# Side-chain swaps in an antibody Fv designed against a Bacteroidota acylphosphatase

Target acylphosphatase: METISIIVSGLVQGVYYRQSTKEKALELGISGMVKNLPDGNVHIRATGTADQLEQLVQWCKQGPPHAKVKEVKVENEDMQVFMGFAILRN

Starting Fv: VH: EVQLVQSGAEVKKPGASVKVSCKASGYTFTDYDIHWVRQAPGQGLEWIGGIDLEDGGKKYRRKFQGRVTMTADTSTSTVYMELSSLRSEDTAVYYCTRLDYEGYIQYLLYWGQGTLVTVSS VL: DVQVTQSPSSLSASVGDRVTITCRSSQSLSGNVPSSELSWYLHKPGKAPQLLIYGDSNRASGVPDRFSGSGSGTDFTLTISSLQPEDFATYYCLQTLYTPWTFGQGTKVEIK

Computed backbone of the complex, before any changes:
């Protein structure tokens, strides 16, 4: 179990990205959170096995149907425990 | 107090469109998604779709994809649901409802009063 | 799509009876979470639906304690411990974990 931070850039807000991320994460057995950043990016913090997290990162490169992902940046973080997968708003 | 107030009943002919409004008050409009649920006569509740008011993202149930459009006017705190190519089976009471949450748990706490849409010749 | 099936479709009961309604989903709603995203609603003709239970077991504010929810995975239960005249209504469960969100078909509770 490890925790990663994912920053997704491109046309990624206004395309149902946060809800789709939650659904994908729960499908994979991943816990964490997702929020919109003021700069137009989407920020994900995710805890799971290395294989689960790799699958999430690959999904993030496409996102939901109307997303146009430019870049997916991944950084390791110290292990964090999350309850479920939450969408954070304002 | 949170309130969702919907537009009045509509009578439409098959093939027409209807646009139902849902005016929100008592909270910060862009902090919560609005979803639409309908109930046809003698039927159960059916989720239609929702709009994320923070960023304008939308999701529709597949059977309505292509016939439904959800929009919002932040200056009036109003959400609209437009349903086109109406058929008699679209006769229903249409509800807007606010998506509330506690952590990761989502639920529908506040509801509009409902709008009856009747589709008949 | 996740399908949610309620049982029974209708029932008749007397004031004071214990009523149990079940909701079964075609996929587990428990995932890796302690509370499932399953909620229960009361619906009367001419009124908006009213939230009773969220997160499978949490009573919404103002809901009488005779209403309780339980269950996990695919099987969930709404219990009314002592039926009152105002509980005559149709009850729905709703899963909000996977889009499309799906209601059960409803359970009509009639008071004798």
């Amino acid at each position: 179990m490890e925790t990663i931070s994912i920053i997704v850039s491109g046309l990624v807000q206004g395309v149902y990205y946060r809800q789709s991320t939650k659904e994908k994460a729960l499908e994979l057995g991943i816990s964490g959170m997702v929020k919109n950043l003021p700069d137009g990016n989407v920020h994900i913090r995710a805890t799971g096995t290395a294989d689960q997290l790799e699958q999430l990162v690959q999904w993030c490169k496409q996102g939901p149907p109307h997303a146009k992902v430019k870049e997916v940046k991944v950084e390791n973080e110290d292990m964090q425990v999350f309850m479920g997968f939450a969408i954070l708003r304002n | 107090e949170v309130q969702l107030v919907q537009s009045g009943a509509e009578v439409k002919k098959p093939g027409a469109s209807v646009k139902v409004s849902c005016k929100a008050s008592g909270y910060t409009f862009t902090d919560y998604d609005i979803h639409w649920v309908r109930q046809a006569p003698g039927q159960g509740l059916e989720w239609i779709g929702g709009i994320d008011l923070e960023d304008g993202g939308k999701k529709y149930r597949r059977k309505f994809q292509g016939r439904v459009t959800m929009t919002a006017d932040t200056s009036t705190s109003t959400v609209y649901m437009e349903l086109s190519s109406l058929r008699s089976e679209d006769t229903a009471v249409y509800y807007c409802t606010r998506l509330d949450y506690e952590g990761y748990i989502q639920y529908l706490l506040y509801w509009g009063q409902g709008t009856l849409v009747t589709v008949s010749s | 799509d996740v399908q949610v099936t309620q049982s029974p479709s209708s029932l008749s009961a007397s004031v004071g009876d214990r009523v149990t309604i079940t909701c079964r989903s075609s996929q587990s709603l428990s995932g890796n979470v302690p509370s499932s995203e399953l909620s229960w609603y009361l619906h009367k003709p001419g009124k908006a639906p009213q939230l009773l239970i969220y997160g499978d077991s949490n009573r919404a504010s103002g809901v009488p304690d005779r209403f309780s929810g339980s269950g996990s995975g695919t099987d969930f239960t709404l219990t009314i411990s002592s039926l009152q005249p105002e509980d005559f209504a149709t009850y729905y469960c709703l899963q909000t974990l996977y889009t499309p969100w799906t209601f059960g078909q409803g359970t009509k509770v009639e008071i004798k």

Residues were numbered sequentially along each chain. The site on the target centered on a helical face bearing Arg18, Gln19, Lys22, Glu23 and Leu26, flanked by the Gln13 to Tyr16 loop, Asn36 and the stretch from Met83 to Asn90. Acidic heavy-chain residues paired with target Arg18 and Arg89, while the light chain met Lys22, Glu23, Leu26 and Met83.

All structures and binding outcomes were computational estimates, and none was measured. Each mutant was built from and compared with the template, the best design up to that point.

## Light-chain V33Q and T99H

These swaps were predicted to boost binding, and both entered the template. In CDR-L1, Val33 had only grazed target Gly84, whereas Gln33 rested against Leu26 and Gly84 and hydrogen-bonded to the Phe85 backbone. In CDR-L3, His99 kept threonine's hydrogen bond to target Glu23, added one to Tyr16 and reached Gln19. The longer polar side chains may have spanned gaps, although neither was tested alone.

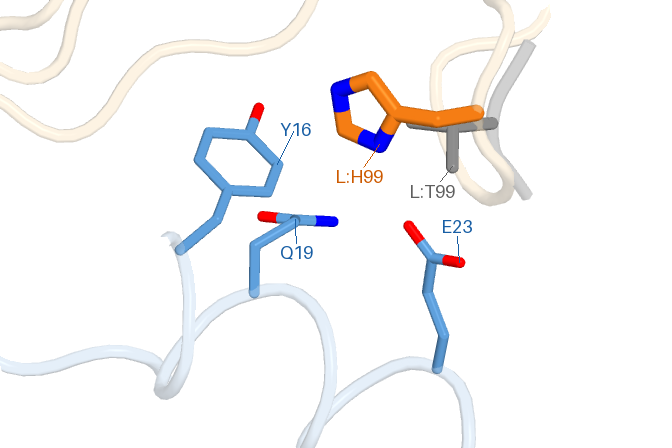
Light-chain T99H is shown with the old side chain in gray, the new one in orange, and target Tyr16, Gln19 and Glu23 in blue. Dashes in these pictures mark polar contacts in a single prediction; the description keeps to bonds found in a majority of the models.

## Light-chain L97W and H99S

Predicted binding diminished. In CDR-L3, Trp97 preserved leucine's contact with target Leu26 and added a hydrogen bond to its backbone. The short Ser99, however, gave up histidine's bonds to target Tyr16 and Glu23, and light-chain Gln33 lost its hold on Leu26 and Phe85. These losses probably outweighed the gains.

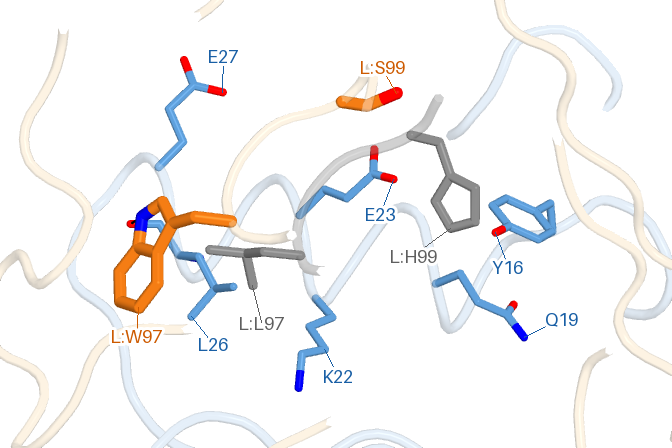
Light-chain L97W and H99S are shown with target Tyr16, Glu23, Leu26 and nearby residues.

## Heavy-chain G56R and light-chain H99R

This pair was predicted to diminish binding. Heavy-chain Arg56 in CDR-H2, like the glycine, scarcely met target Gly14. Light-chain Arg99 still lay against target Tyr16 and Gln19 but lacked histidine's side-chain hydrogen bonds to Tyr16 and Glu23. Extra positive charge may also have suited the site's basic residues poorly.

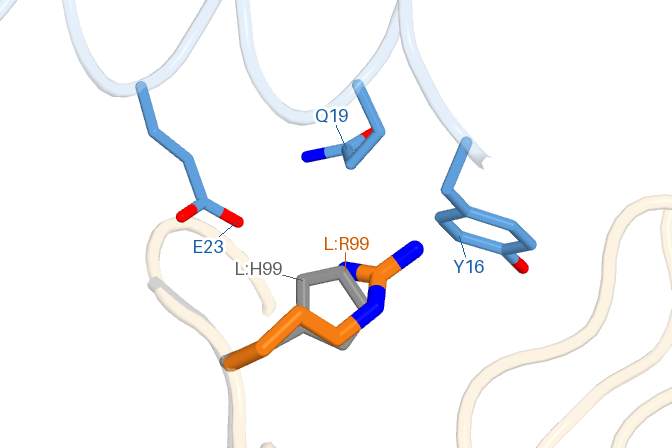
Light-chain H99R is shown beside target Tyr16, Gln19 and Glu23.

## Heavy-chain D52P and G57L

Computed binding diminished sharply, and the mutant could not be placed reliably on the target. In the template's CDR-H2, Asp52 formed a salt bridge with target Arg18, and Gly57 skirted Gly14, Val15 and Tyr16. Proline removed the charge, and either swap could have distorted the loop.

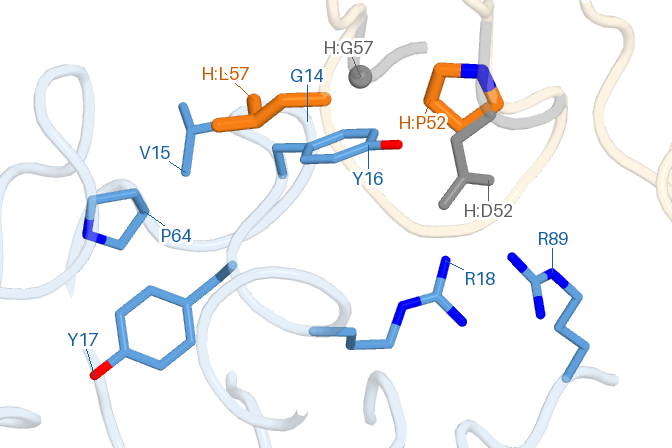
Heavy-chain D52P and G57L are laid onto the template's pose near target Gly14, Val15, Tyr16 and Arg18.

## Heavy-chain H35V and D55H

The swaps were predicted to diminish binding greatly, leaving no dependable model of the complex. His35 in CDR-H1 had only brushed target Tyr16. Asp55 in CDR-H2 had paired with target Arg18 and hydrogen-bonded to Asn36 and the Gly14 backbone. Losing that well-connected carboxylate was the likelier cause, though it was not isolated.

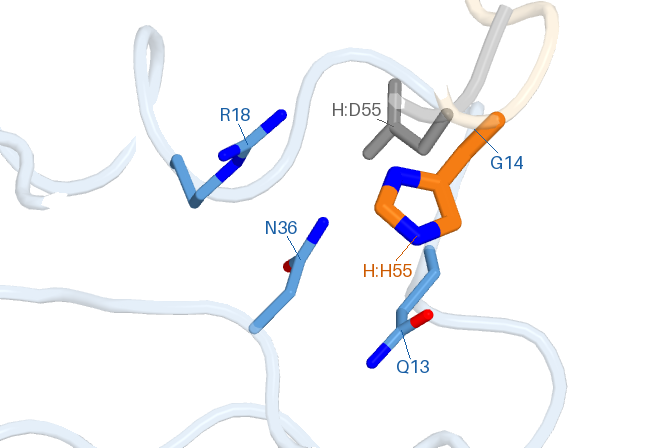
Heavy-chain D55H is shown among target Gln13, Gly14, Arg18 and Asn36.

## Light-chain Q33M and L97Y

Predicted binding hardly changed, so the template was retained. Light-chain Met33 stayed against target Gly84 but lost glutamine's contacts with Leu26 and Phe85. Light-chain Tyr97 covered target Leu26 as leucine had and also hydrogen-bonded to its backbone, possibly offsetting the loss.

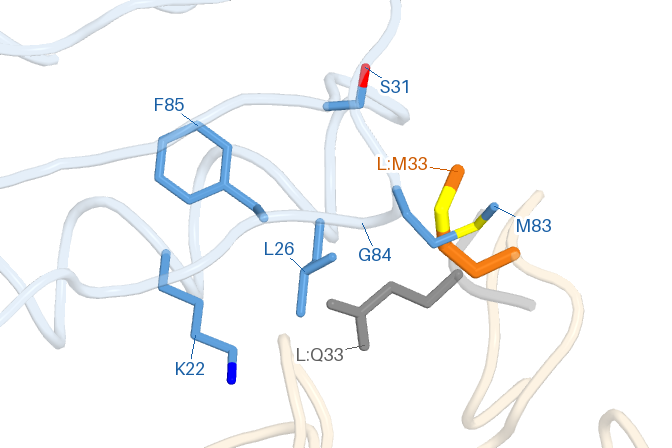
Light-chain Q33M is shown near target Leu26, Met83, Gly84 and Phe85.

## Heavy-chain D52E and light-chain L97R

This mutant was expected to bind about as well as the template and was set aside. Heavy-chain Glu52 maintained the salt bridge to target Arg18 and reached Tyr16. Light-chain Arg97 took leucine's place against target Leu26, presumably through its aliphatic stem. Both swaps thus conserved the existing interaction.

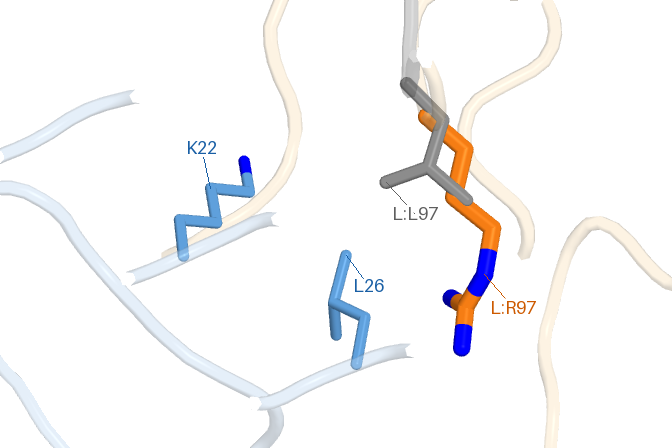
Light-chain L97R is shown with target Lys22 and Leu26.

## Heavy-chain D33T and Y101R

Modelled binding diminished. In CDR-H1, Thr33 offered target Arg89 a hydrogen bond in place of aspartate's salt bridge. In CDR-H3, Arg101 gained contact with target Ile87 but put a positive charge near Arg89, which tyrosine had lightly touched. Both changes plausibly worsened the charge match, despite a new salt bridge from heavy-chain Glu54 to that arginine.

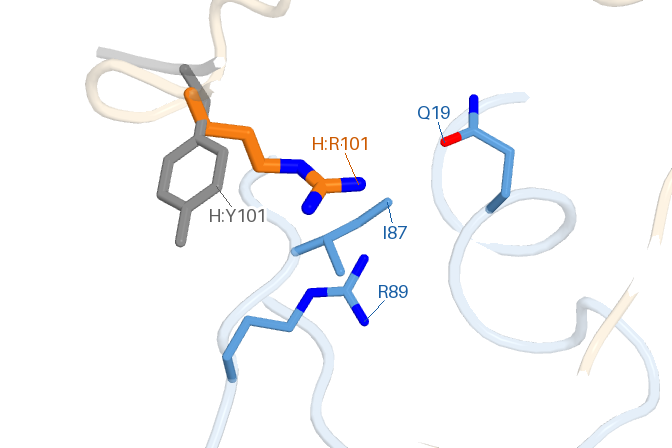
Heavy-chain Y101R is shown beside target Gln19, Ile87 and Arg89.

## Heavy-chain K59F and Y104M

Predicted binding diminished steeply, and no reliable orientation emerged. Lys59 in CDR-H2 had leaned on target Tyr16. Tyr104 in CDR-H3 had covered target Met83, Gly84 and Ala86 while its backbone bonded to Lys22. Flexible methionine may have been a poor substitute for the flat ring, but the two effects could not be separated.

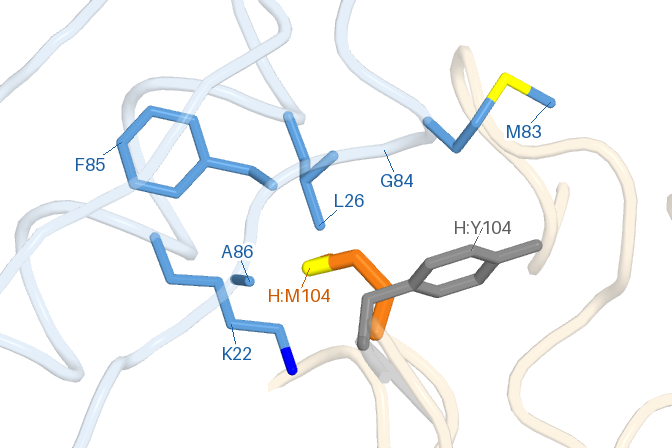
Heavy-chain Y104M is shown with target Lys22, Leu26 and Met83 through Ala86.

## Heavy-chain D31E and light-chain E37F

Together, these swaps were predicted to boost binding, and they were carried forward. Heavy-chain residue 31 in CDR-H1 remained at the fringe of target Arg89. In CDR-L1, Phe37 traded glutamate's salt bridge with target Lys22 for packing against Leu26. Heavy-chain Asp33 and Asp52 gained hydrogen bonds to target Gln19, while light-chain bonds to the Gly29 and Phe85 backbones disappeared. Covering the hydrophobic leucine may have contributed to the net gain.

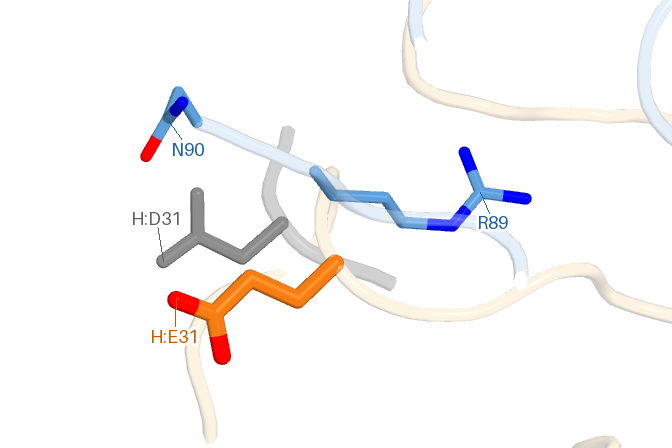
Heavy-chain D31E is shown near target Arg89 and Asn90.

## Light-chain Q33V and H99T

Restoring these starting residues left predicted binding essentially unchanged, and the template kept Gln33 and His99. Light-chain Val33 withdrew from target Leu26 and only grazed Gly84, while Thr99 held Glu23 but lost Tyr16. The contacts did not explain why the earlier advantage of glutamine and histidine had faded in this background.

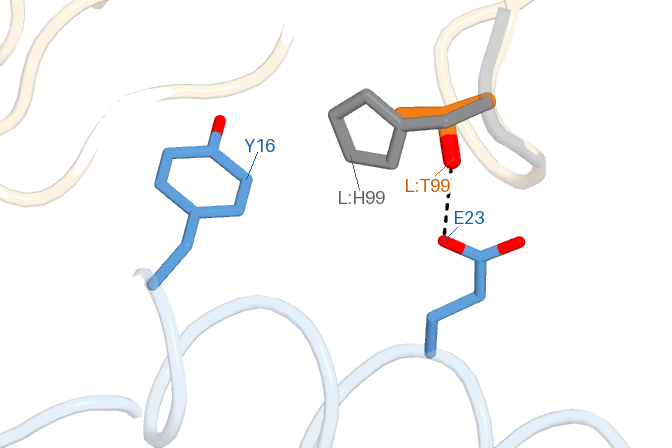
Light-chain H99T is shown with target Tyr16 and Glu23.

## Heavy-chain G57D and Y104L

Binding was predicted to diminish severely, with no trustworthy placement of the Fv. Heavy-chain Leu104 removed the ring that had lain on target Gly84, and Asp57 added a side chain where glycine had skimmed target Gly14 through Tyr16. Lost packing, loop strain or both could have been responsible.

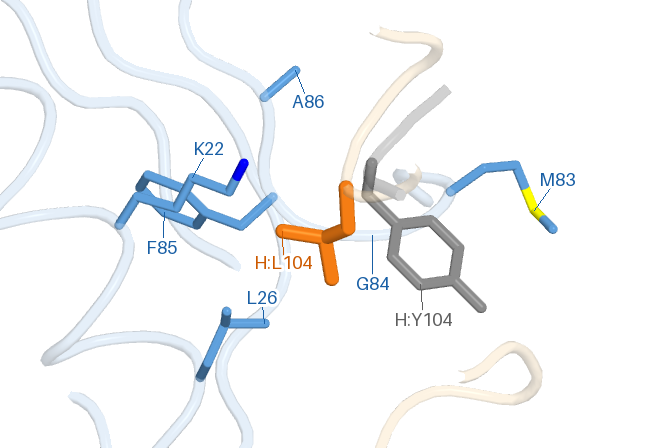
Heavy-chain Y104L is shown beside target Lys22, Leu26 and Met83 through Ala86.

## Heavy-chain G56E and Q106D

This pair boosted predicted binding and joined the template. In CDR-H3, Asp106 turned glutamine's hydrogen bond with target Lys22 into a salt bridge, giving the lysine an acidic partner again after light-chain E37F. Heavy-chain Glu56 made only the same glancing contact with target Gly14 as glycine. The salt bridge was the more evident explanation, although Glu56 may have helped through longer-range attraction.

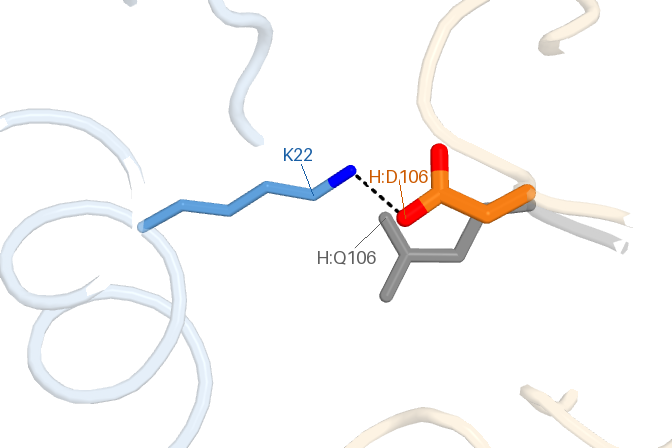
Heavy-chain Q106D is shown with target Lys22.

## Heavy-chain E54D and G57P

Computed binding diminished greatly, and the bound arrangement became uncertain. Glu54 in CDR-H2 had formed a salt bridge with target Arg18, which the shorter aspartate might not reach. Proline at heavy-chain position 57 may also have blocked a backbone shape that glycine allowed beside target Gly14 through Tyr16.

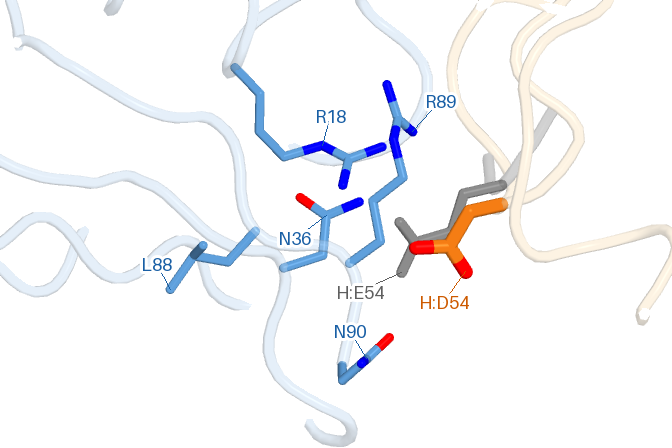
Heavy-chain E54D is shown near target Arg18, Asn36 and Arg89.

## Heavy-chain Y32W and light-chain H99W

These swaps were predicted to diminish binding sharply. Neither residue at position 32 of CDR-H1 touched the target consistently. Light-chain Trp99 lay against target Tyr16 and Glu23 without histidine's side-chain hydrogen bonds. That loss did not readily explain so large a drop, and added bulk at either position may have mattered.

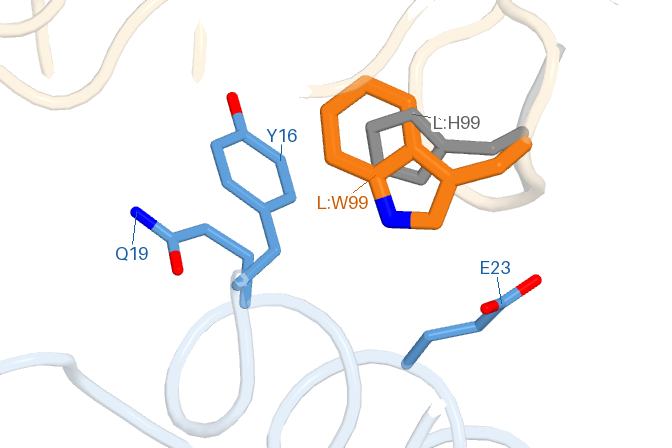
Light-chain H99W is shown beside target Tyr16, Gln19 and Glu23.

## Heavy-chain D31E, G56E and Q106D with light-chain V33Q, E37F and T99H

The best design combined these swaps and was predicted to bind far better than the starting Fv.

Final Fv: VH: EVQLVQSGAEVKKPGASVKVSCKASGYTFTEYDIHWVRQAPGQGLEWIGGIDLEDEGKKYRRKFQGRVTMTADTSTSTVYMELSSLRSEDTAVYYCTRLDYEGYIDYLLYWGQGTLVTVSS VL: DVQVTQSPSSLSASVGDRVTITCRSSQSLSGNQPSSFLSWYLHKPGKAPQLLIYGDSNRASGVPDRFSGSGSGTDFTLTISSLQPEDFATYYCLQTLYHPWTFGQGTKVEIK

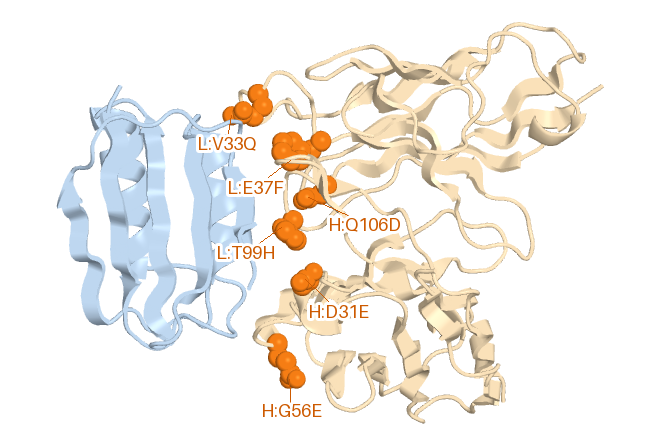
The final complex is shown with the target in pale blue, the Fv in pale orange and the side chains that differ from the start as orange spheres.

The predictions favored an acidic heavy chain facing the target's basic residues: Asp33 at Arg89, Asp106 at Lys22, and Asp52, Glu54 and Asp55 around Arg18, with glutamate tolerated at position 52. They also favored keeping heavy-chain Gly57 and Lys59 near target Tyr16, and aromatic Tyr104 over target Met83 to Phe85.

On the light chain, the favored design covered target Leu26 with nonpolar surface from Phe37 and Leu97, though position 97 also accepted tyrosine or arginine. Position 99 suited histidine or threonine, whose side chains hydrogen-bonded to target Glu23, and position 33 was permissive.

The predictions disfavored mutants that removed the heavy-chain acids, added arginine at heavy-chain positions 56 or 101, replaced heavy-chain Gly57 or Tyr104, or put serine, arginine or tryptophan at light-chain position 99. Because the swaps always came in pairs, these single-position preferences remained inferences.